The target, antibiotic biosynthesis monooxygenase from Desulfovibrionaceae: MNHYKIRYIWGPQGRLSATAQEIVEAATLDEALACKSSWPVERSFHGDCAWAKNPGTSLYYVEAWEAVAC

The starting binder, an antibody Fv: VH: EVKLVESGGGLVKPGGSLKLSCAASGFDFENFSMSWVRQSPEKRLEWVAEVEAVYGYKYYPDTVTGRFTISRDNAKNILYLEMSSLRSEDTAMYYCTRFSNTPDYAIGFDYWGQGTLVTVSA VL: DILLTQSPASLSASVGETVTITCRASENIDKSLAWYQQKQGKSPQLLVYNADKLAEGVPSRFSGSGSDTQFSLKINTLQPEDFGTYYCQHYSVNLVTFGGGTKLEIK

Computed backbone of the complex, before any changes:
Amino acid sequence: MNHYKIRYIWGPQGRLSATAQEIVEAATLDEALACKSSWPVERSFHGDCAWAKNPGTSLYYVEAWEAVAC
Amino acid sequence: EVKLVESGGGLVKPGGSLKLSCAASGFDFENFSMSWVRQSPEKRLEWVAEVEAVYGYKYYPDTVTGRFTISRDNAKNILYLEMSSLRSEDTAMYYCTRFSNTPDYAIGFDYWGQGTLVTVSA
Amino acid sequence: DILLTQSPASLSASVGETVTITCRASENIDKSLAWYQQKQGKSPQLLVYNADKLAEGVPSRFSGSGSDTQFSLKINTLQPEDFGTYYCQHYSVNLVTFGGGTKLEIK
């Protein structure tokens, strides 16, 4: 089991807002995000961050859960 | 009672430098993207810098890239704009602005300061 | 880069009239457009966001509409305090663009 920092993010790309991060325990980034939403998951290039992004947002707008490995 | 107060404007020669400040109060400054927008004597509005709250990215239009630097001090609630290689076309009223969002929609620049005047003249 | 073209550049109207100001985007910007009002000697104030949402405290005689490339700001039953300059504005990841402005003068 690993620890991940999770926060909710929203806003236009480049001008985002976020909640404070909370710590969750899970086996993987995908599992940590699954407790928050069923949205499709996108990973960073190195795999140390992931986002569950709402696919239903308008152009230029982001709504997502972010998970980062501790 | 959101309040934004700009300072540091003045008269400067072409090629000179100037540093603007914006004191912010009445909101959790660290949680908002902050911008500088200038207004020319002809009343055209031009965005000139942004520093993003969540990841700290900085953005500039081509007109000022390499000459202007935005920065913020979240401990003091101050936004800065360092301007160098100033030109006559940089003469403008410089406004500090806050960018705001709802969970569903971007709001935009919902609070503006009163502005600080920068005049670039020989 | 996205260009916003406002029209008209200026117009005169009487108190009580209804006016419409337009903003055209050079490419599809969905509903990512805001309107600002600037009164003489003051800083701009947000009127409309996301094309058709009124900012807090804005009278219902103001309305925004449009999407994609064509946007309008309508002011019903003009009041004396409505005269000034109106700007449209859009944002993307690394760009913010303002329209050239529309000056609304009392006739």
């Amino acid at each position: 089991m690993n620890h991940y920092k999770i926060r909710y993010i929203w806003g236009p790309q480049g001008r985002l807002s976020a909640t404070a991060q909370e710590i969750v325990e899970a086996a993987t980034l995908d599992e940590a995000l699954a407790c928050k939403s069923s949205w499709p998951v996108e990973r960073s290039f190195h795999g140390d961050c992931a986002w569950a992004k709402n696919p239903g947002t308008s152009l230029y707008y982001v709504e997502a859960w972010e998970a980062v490995a501790c | 009672e959101v309040k934004l107060v700009e300072s540091g404007g003045g008269l400067v020669k072409p090629g000179g430098s100037l540093k603007l400040s914006c004191a912010a109060s009445g909101f959790d400054f660290e949680n908002f993207s902050m911008s500088w927008v200038r207004q020319s004597p002809e009343k055209r509005l031009e965005w000139v810098a942004e520093v993003e709250a969540v990841y700290g990215y900085k953005y500039y239009p081509d007109t000022v890239t390499g000459r202007f630097t935005i920065s913020r001090d979240n401990a003091k609630n101050i936004l800065y704009l360092e301007m160098s290689s100033l030109r006559s076309e940089d003469t403008a009223m410089y406004y500090c602005t806050r960018f705001s969002n709802t969970p569903d929609y971007a709001i935009g620049f919902d609070y503006w300061g009163q502005g600080t005047l920068v005049t670039v003249s020989a | 880069d996205i260009l916003l073209t406002q029209s008209p550049a200026s117009l005169s109207a009487s108190v009580g009239e209804t006016v419409t100001i337009t903003c055209r985007a050079s490419e599809n910007i969905d509903k990512s457009l805001a309107w600002y009002q600037q009164k003489q000697g003051k800083s701009p104030q947000l009127l409309v966001y996301n094309a058709d949402k009124l900012a807090e405290g804005v009278p219902s005689r103001f309305s925004g509409s449009g999407s994609d490339t064509q946007f309008s700001l309508k002011i019903n039953t003009l009041q004396p305090e409505d005269f000034g300059t109106y700007y449209c504005q859009h944002y993307s990841v690394n760009l913010v663009t303002f329209g050239g402005g529309t000056k609304l003068e009392i006739k």

H: and L: mark the binder's heavy and light chains, each numbered sequentially, and unprefixed residues belong to the target. All structures and outcomes were predictions, so experiments might show something different.

The site centred on the target loop from G11 to A20 and neighbouring residues. R15 formed a salt bridge with H:E50 and lay against H:E52 and H:F99. In CDR-H2, H:V54 and H:Y55 covered L16, while CDR-H3 reached W10, P12 and Y61. Each candidate was compared with the baseline, the best design so far.

## Candidate 1: H:53 and H:105

Mutating A to F at position H:53 and Y to I at position H:105 weakened the modelled interaction. H:A53 had grazed L16, and the H:Y105 backbone had hydrogen-bonded to Y61. A phenyl ring may have crowded the target loop, but no reliable pose emerged to show this.

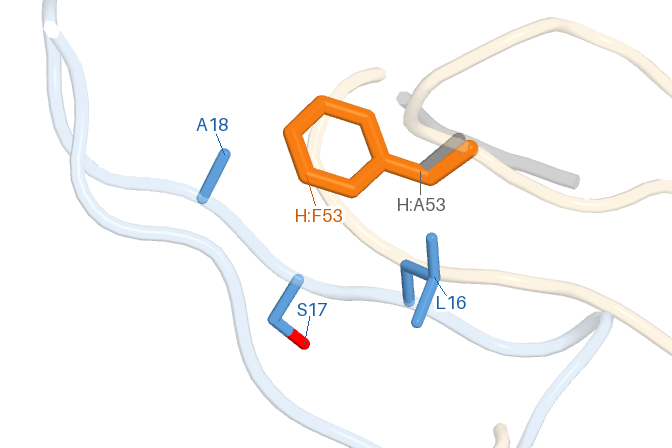
A to F at position H:53 beside L16, S17 and A18, with the old side chain gray, the new one orange and target residues blue. Only one of the repeated predictions is pictured each time, with dashes for its possible hydrogen bonds; the description keeps to bonds found in a majority of the models.

## Candidate 2: H:50 and H:101

E to M at position H:50 with N to R at position H:101 was expected to hurt. Methionine could not keep the salt bridge to R15, and arginine replaced a small amide that had hydrogen-bonded to S17 and the R15 backbone. The new geometry was uncertain, though both mutations plausibly made the binder less welcoming to a positive charge.

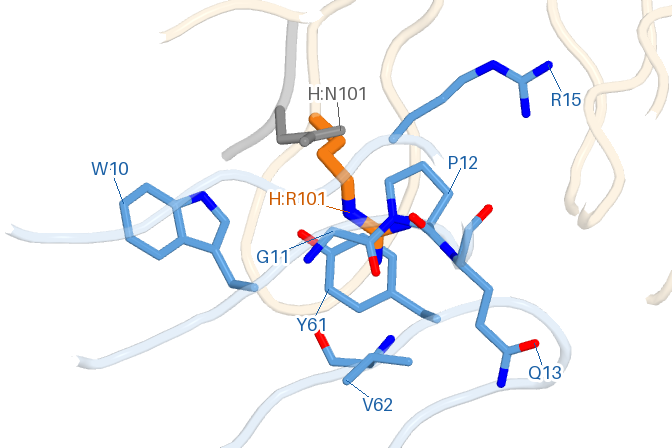
N to R at position H:101, laid onto the earlier pose, near W10, G11, P12 and R15.

## Candidate 3: H:33 and H:105

With S to I at position H:33 and Y to F at position H:105, the modelled interaction got weaker. H:S33 had sat lightly against R15 and L16, where branched isoleucine may have fitted poorly. The complex could not be placed reliably, leaving the fate of the H:105 backbone bond to Y61 unknown.

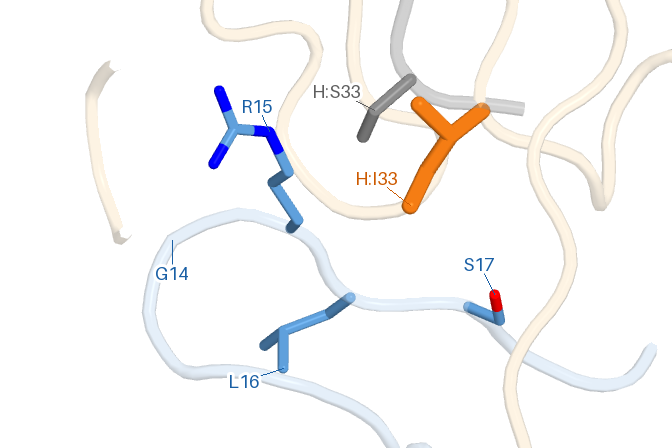
S to I at position H:33, with G14, R15, L16 and S17.

## Candidate 4: H:55 and L:30

This candidate paired Y to V at position H:55 with D to A at position L:30, and the modelled interaction weakened. H:Y55 had packed against L16 and E66 and hydrogen-bonded to W51 and E66, whereas L:D30 had no lasting contact. Losing tyrosine's reach and hydroxyl seemed the likelier cause, although no dependable structure confirmed it.

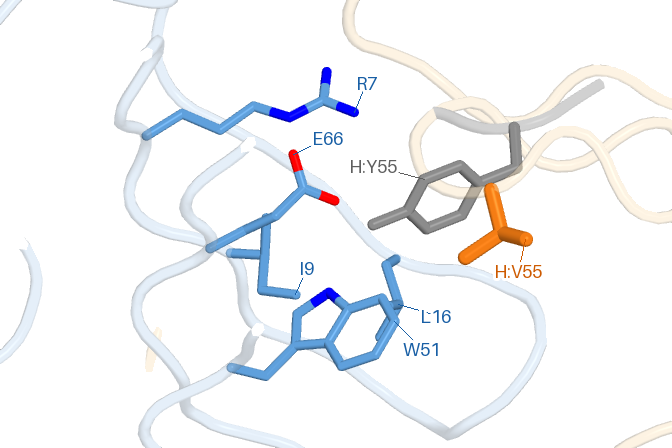
Y to V at position H:55 among I9, L16, W51 and E66.

## Candidate 5: H:106

On its own, A to R at position H:106 was expected to hurt. Alanine had rested against P12, and with arginine the binding arrangement became uncertain. A long, charged side chain probably did not suit this small nonpolar contact.

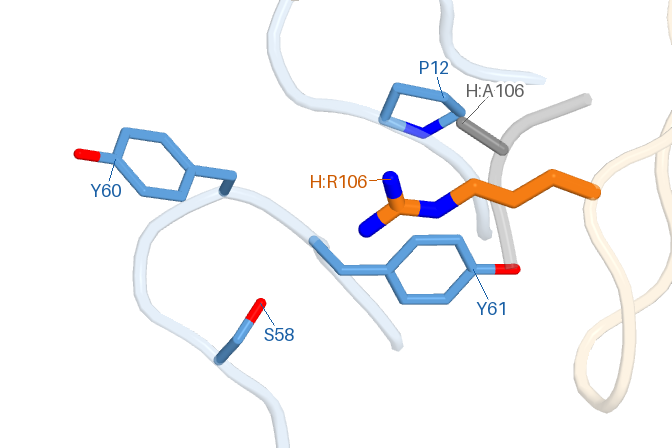
A to R at position H:106 near P12, Y60 and Y61.

## Candidate 6: H:33 and L:28

S to Y at position H:33 and N to I at position L:28 gave a weaker modelled interaction, with no trustworthy pose. The serine had brushed R15 and L16, and the asparagine Y60. As in candidate 3, space at H:33 may have been limited, but neither candidate tested that position alone.

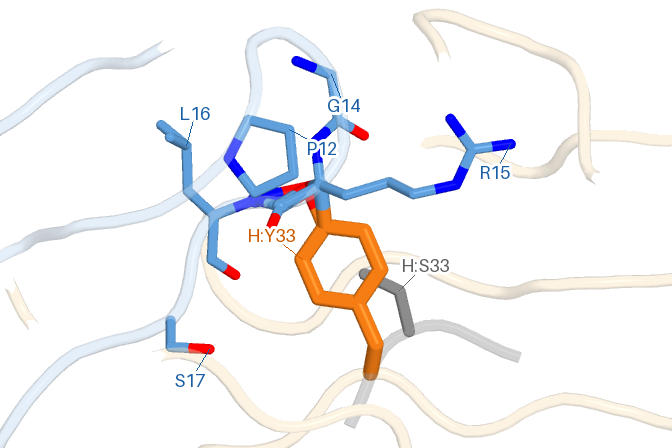
S to Y at position H:33 beside G14, R15 and L16.

## Candidate 7: H:52 and H:105

E to D at position H:52 plus Y to E at position H:105 left the modelled interaction about the same. The shorter aspartate only skimmed G14 and L16, where glutamate had packed against G14 and R15. H:E105 kept the backbone bond to Y61, which evidently needed no aromatic ring. Contacts with W10 shifted from H:T102 to H:N101 and H:P103, perhaps balancing the losses. The baseline stood.

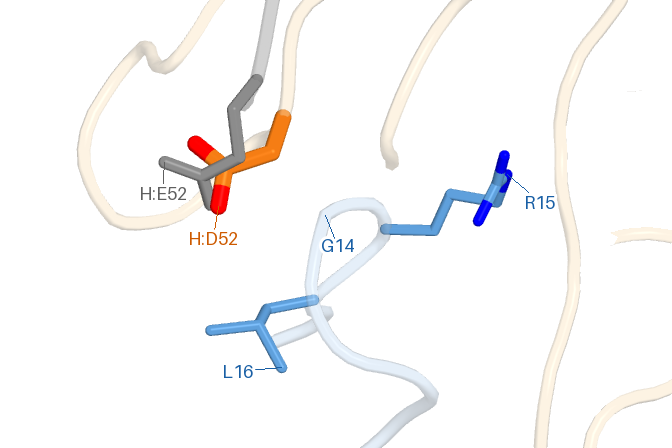
E to D at position H:52, with G14, R15 and L16.

## Candidate 8: H:99 and H:101

Together, F to M at position H:99 and N to M at position H:101 were expected to hurt. They removed a ring lying against P12 and R15 and an amide bonded to S17 and the R15 backbone. Flexible methionine probably replaced these poorly, though the new contacts could not be established. The starting design remained the baseline.

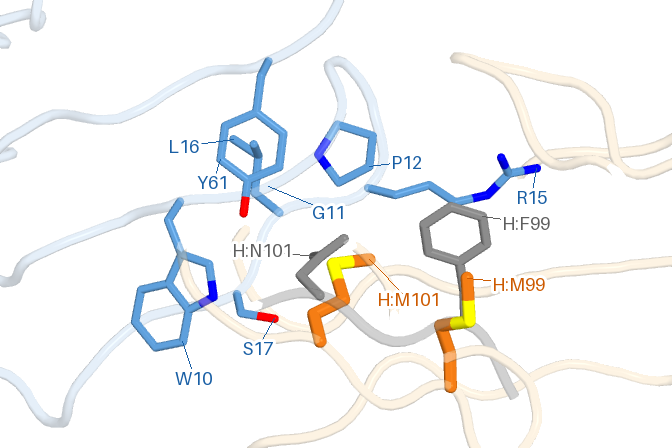
F to M at position H:99 and N to M at position H:101 around P12, R15 and S17.

## Candidate 9: H:104 and L:91

D to W at position H:104 and Y to E at position L:91 made the modelled interaction much stronger. H:W104 stayed peripheral, brushing E63 as well as Y61, which the aspartate had grazed. L:91 switched from packing against P12 to packing against R15, plausibly favoured by the opposite charges.

Elsewhere, H:N31 gained packing and a backbone bond with A18, and H:S33 bonded to the L16 backbone, while H:T102 and H:Y105 lost their backbone bonds to the target. Neither mutation could be credited alone, and both entered the baseline.

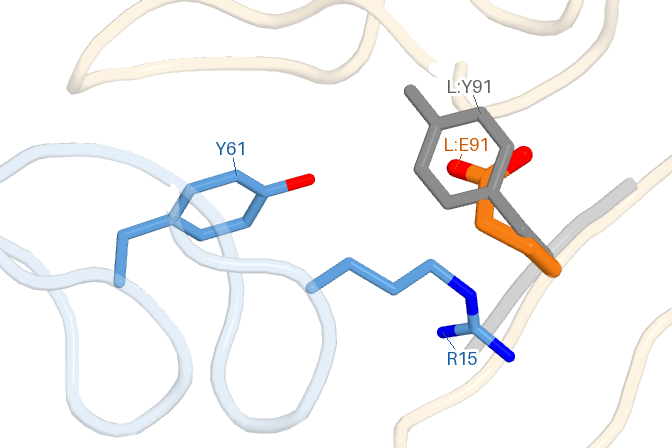
Y to E at position L:91 near R15 and Y61, with the old binder laid onto the new pose.

## Candidate 10: H:54

V to A at position H:54 was expected to help. Valine had packed against I9, L16 and S17. Alanine kept the L16 contact and a backbone bond to R7, and added a backbone-to-backbone hydrogen bond with L16, while H:Y55 took up packing against I9. The smaller side chain probably let the main chains approach more closely. It was carried forward.

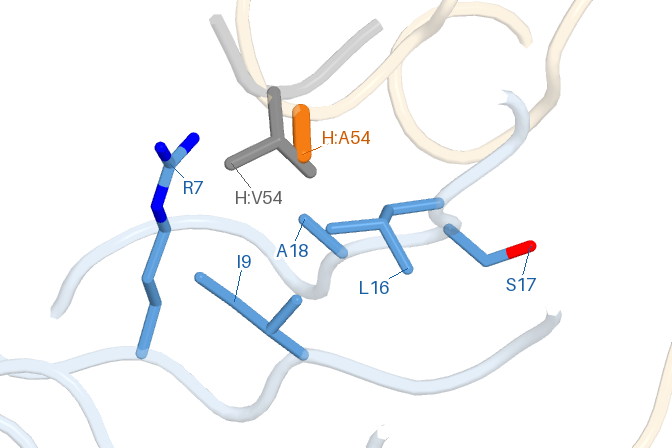
V to A at position H:54 among R7, I9, L16 and S17.

## Candidate 11: H:105 and L:91

After Y to S at position H:105 and E to K at position L:91, the modelled interaction became much weaker. H:Y105 had only grazed Y61, while L:E91 had lain against R15. Repulsion between lysine and R15 was a reasonable inference, though the mutations came together and produced no reliable pose.

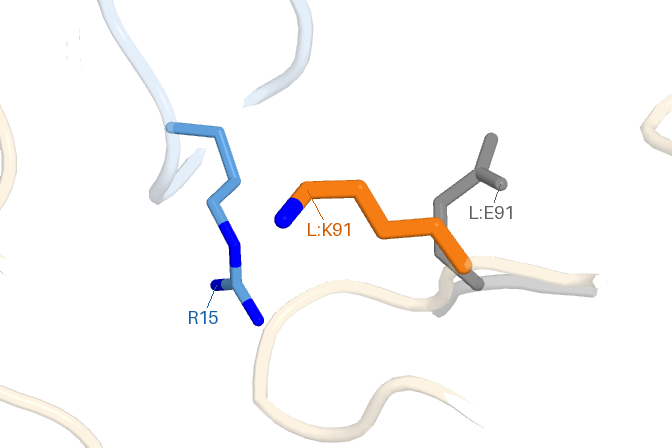
E to K at position L:91 beside R15.

## Candidate 12: L:32

S to A at position L:32 was expected to make little difference. Neither residue held a stable contact with the target. L:V93 lost its packing against Q13 at little apparent cost, and the mutation was not kept.

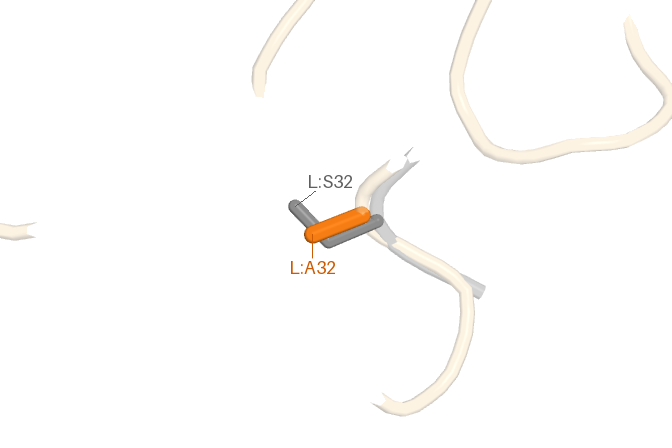
S to A at position L:32, with no target residue close enough to draw.

## Candidate 13: H:50 and H:55

Combining E to Q at position H:50 with Y to W at position H:55 greatly weakened the modelled interaction. Neutral glutamine still lay against R15 and bonded to the G14 backbone, but the salt bridge was gone. Tryptophan retained contacts with I9, L16 and E66 but lost the hydrogen bond to W51. H:E52 and H:A54 also lost their bonds to the L16 backbone. New light-chain contacts with Y60 apparently could not compensate, and either mutation may have been responsible.

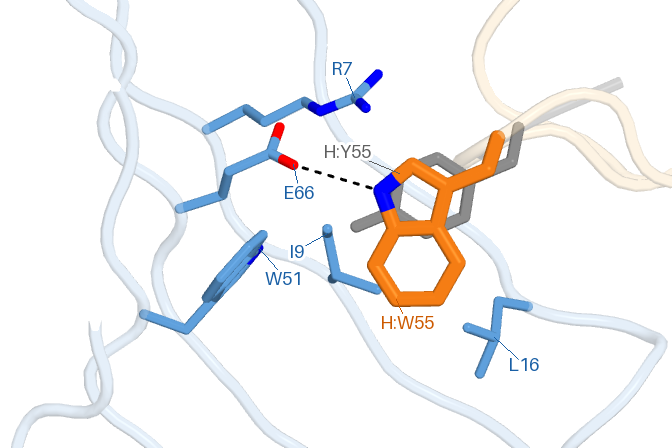
Y to W at position H:55 among I9, L16, W51 and E66.

## Candidate 14: L:92 and L:96

With S to G at position L:92 and V to N at position L:96, the modelled interaction was essentially unchanged. Asparagine hydrogen-bonded to R15, which valine had only brushed, but L:92 lost its backbone bond to that residue. H:Y59 gained a bond to the G14 backbone, while H:E50 and L:V93 lost packing. The trades seemed to cancel, and neither mutation was kept.

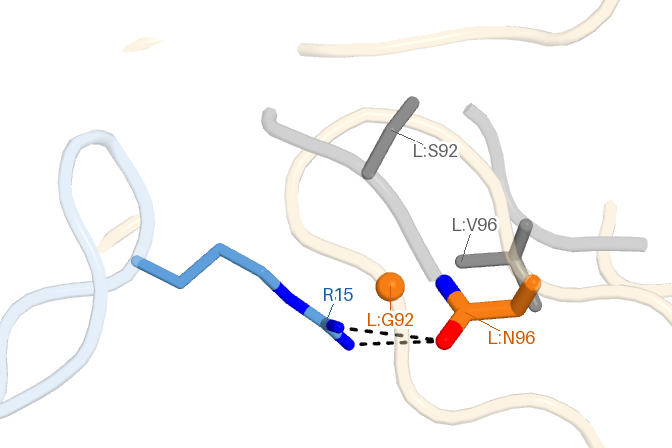
S to G at position L:92 and V to N at position L:96 around R15.

## Candidate 15: L:94 and L:96

N to D at position L:94 and V to P at position L:96 strengthened the modelled interaction, and both joined the baseline. Their own contacts did not explain it: L:94 lost its faint touch on R15, and L:96 still only grazed it. Proline may have stiffened CDR-L3, and aspartate may have attracted R15 from a distance. Elsewhere, H:E52, H:A53 and H:Y59 gained bonds to the backbones of R15, L16 and G14, respectively, while R15 lost packing with H:E50 and L:E91 and its bond to L:S92.

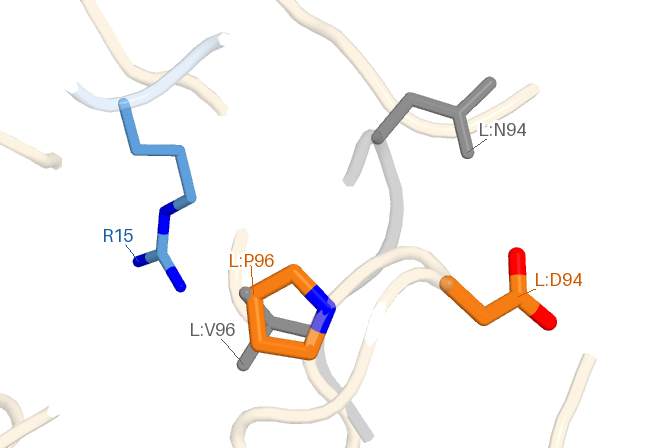
N to D at position L:94 and V to P at position L:96, with R15.

## What the predictions favoured

Candidate 15 was the best design, with a far stronger modelled interaction than the start. It carried H:A54, H:W104, L:E91, L:D94 and L:P96.

Its sequence: VH: EVKLVESGGGLVKPGGSLKLSCAASGFDFENFSMSWVRQSPEKRLEWVAEVEAAYGYKYYPDTVTGRFTISRDNAKNILYLEMSSLRSEDTAMYYCTRFSNTPWYAIGFDYWGQGTLVTVSA VL: DILLTQSPASLSASVGETVTITCRASENIDKSLAWYQQKQGKSPQLLVYNADKLAEGVPSRFSGSGSDTQFSLKINTLQPEDFGTYYCQHESVDLPTFGGGTKLEIK

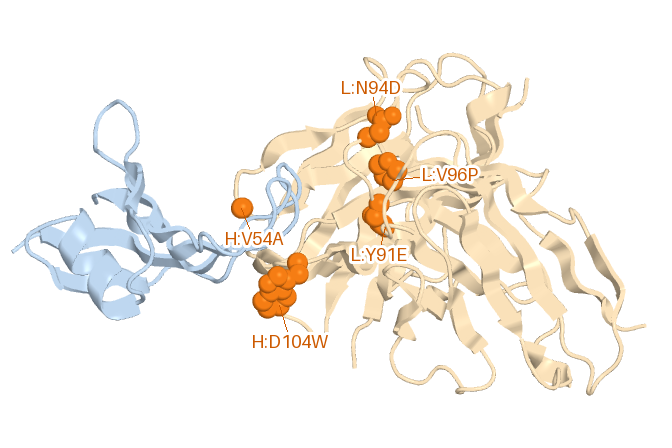
The whole final complex, with the target pale blue, the binder pale orange and side chains that differ from the start as orange spheres.

The predictions favoured acidic partners for R15, which ended in salt bridges with H:E50 and L:E91. They also favoured small residues at H:53 and H:54, whose backbones paired with L16, and tyrosine at H:55, which combined packing against I9 and L16 with hydrogen bonds to W51 and E66. Aromatic H:F99 covered P12 and R15, compact polar H:N101 bonded to W10, R15 and S17, and H:N31, H:E52 and H:Y59 held the target loop's backbone.

Arginine at H:106 was expected to hurt. So were candidates that removed or reversed the charges at H:50 or L:91, enlarged H:33 or H:53, or replaced H:Y55, H:F99 or H:N101, although these warnings all came from paired mutations. Overall, the predictions favoured negative charge around R15 and enough room for the binder to hydrogen-bond closely along the target's main chain.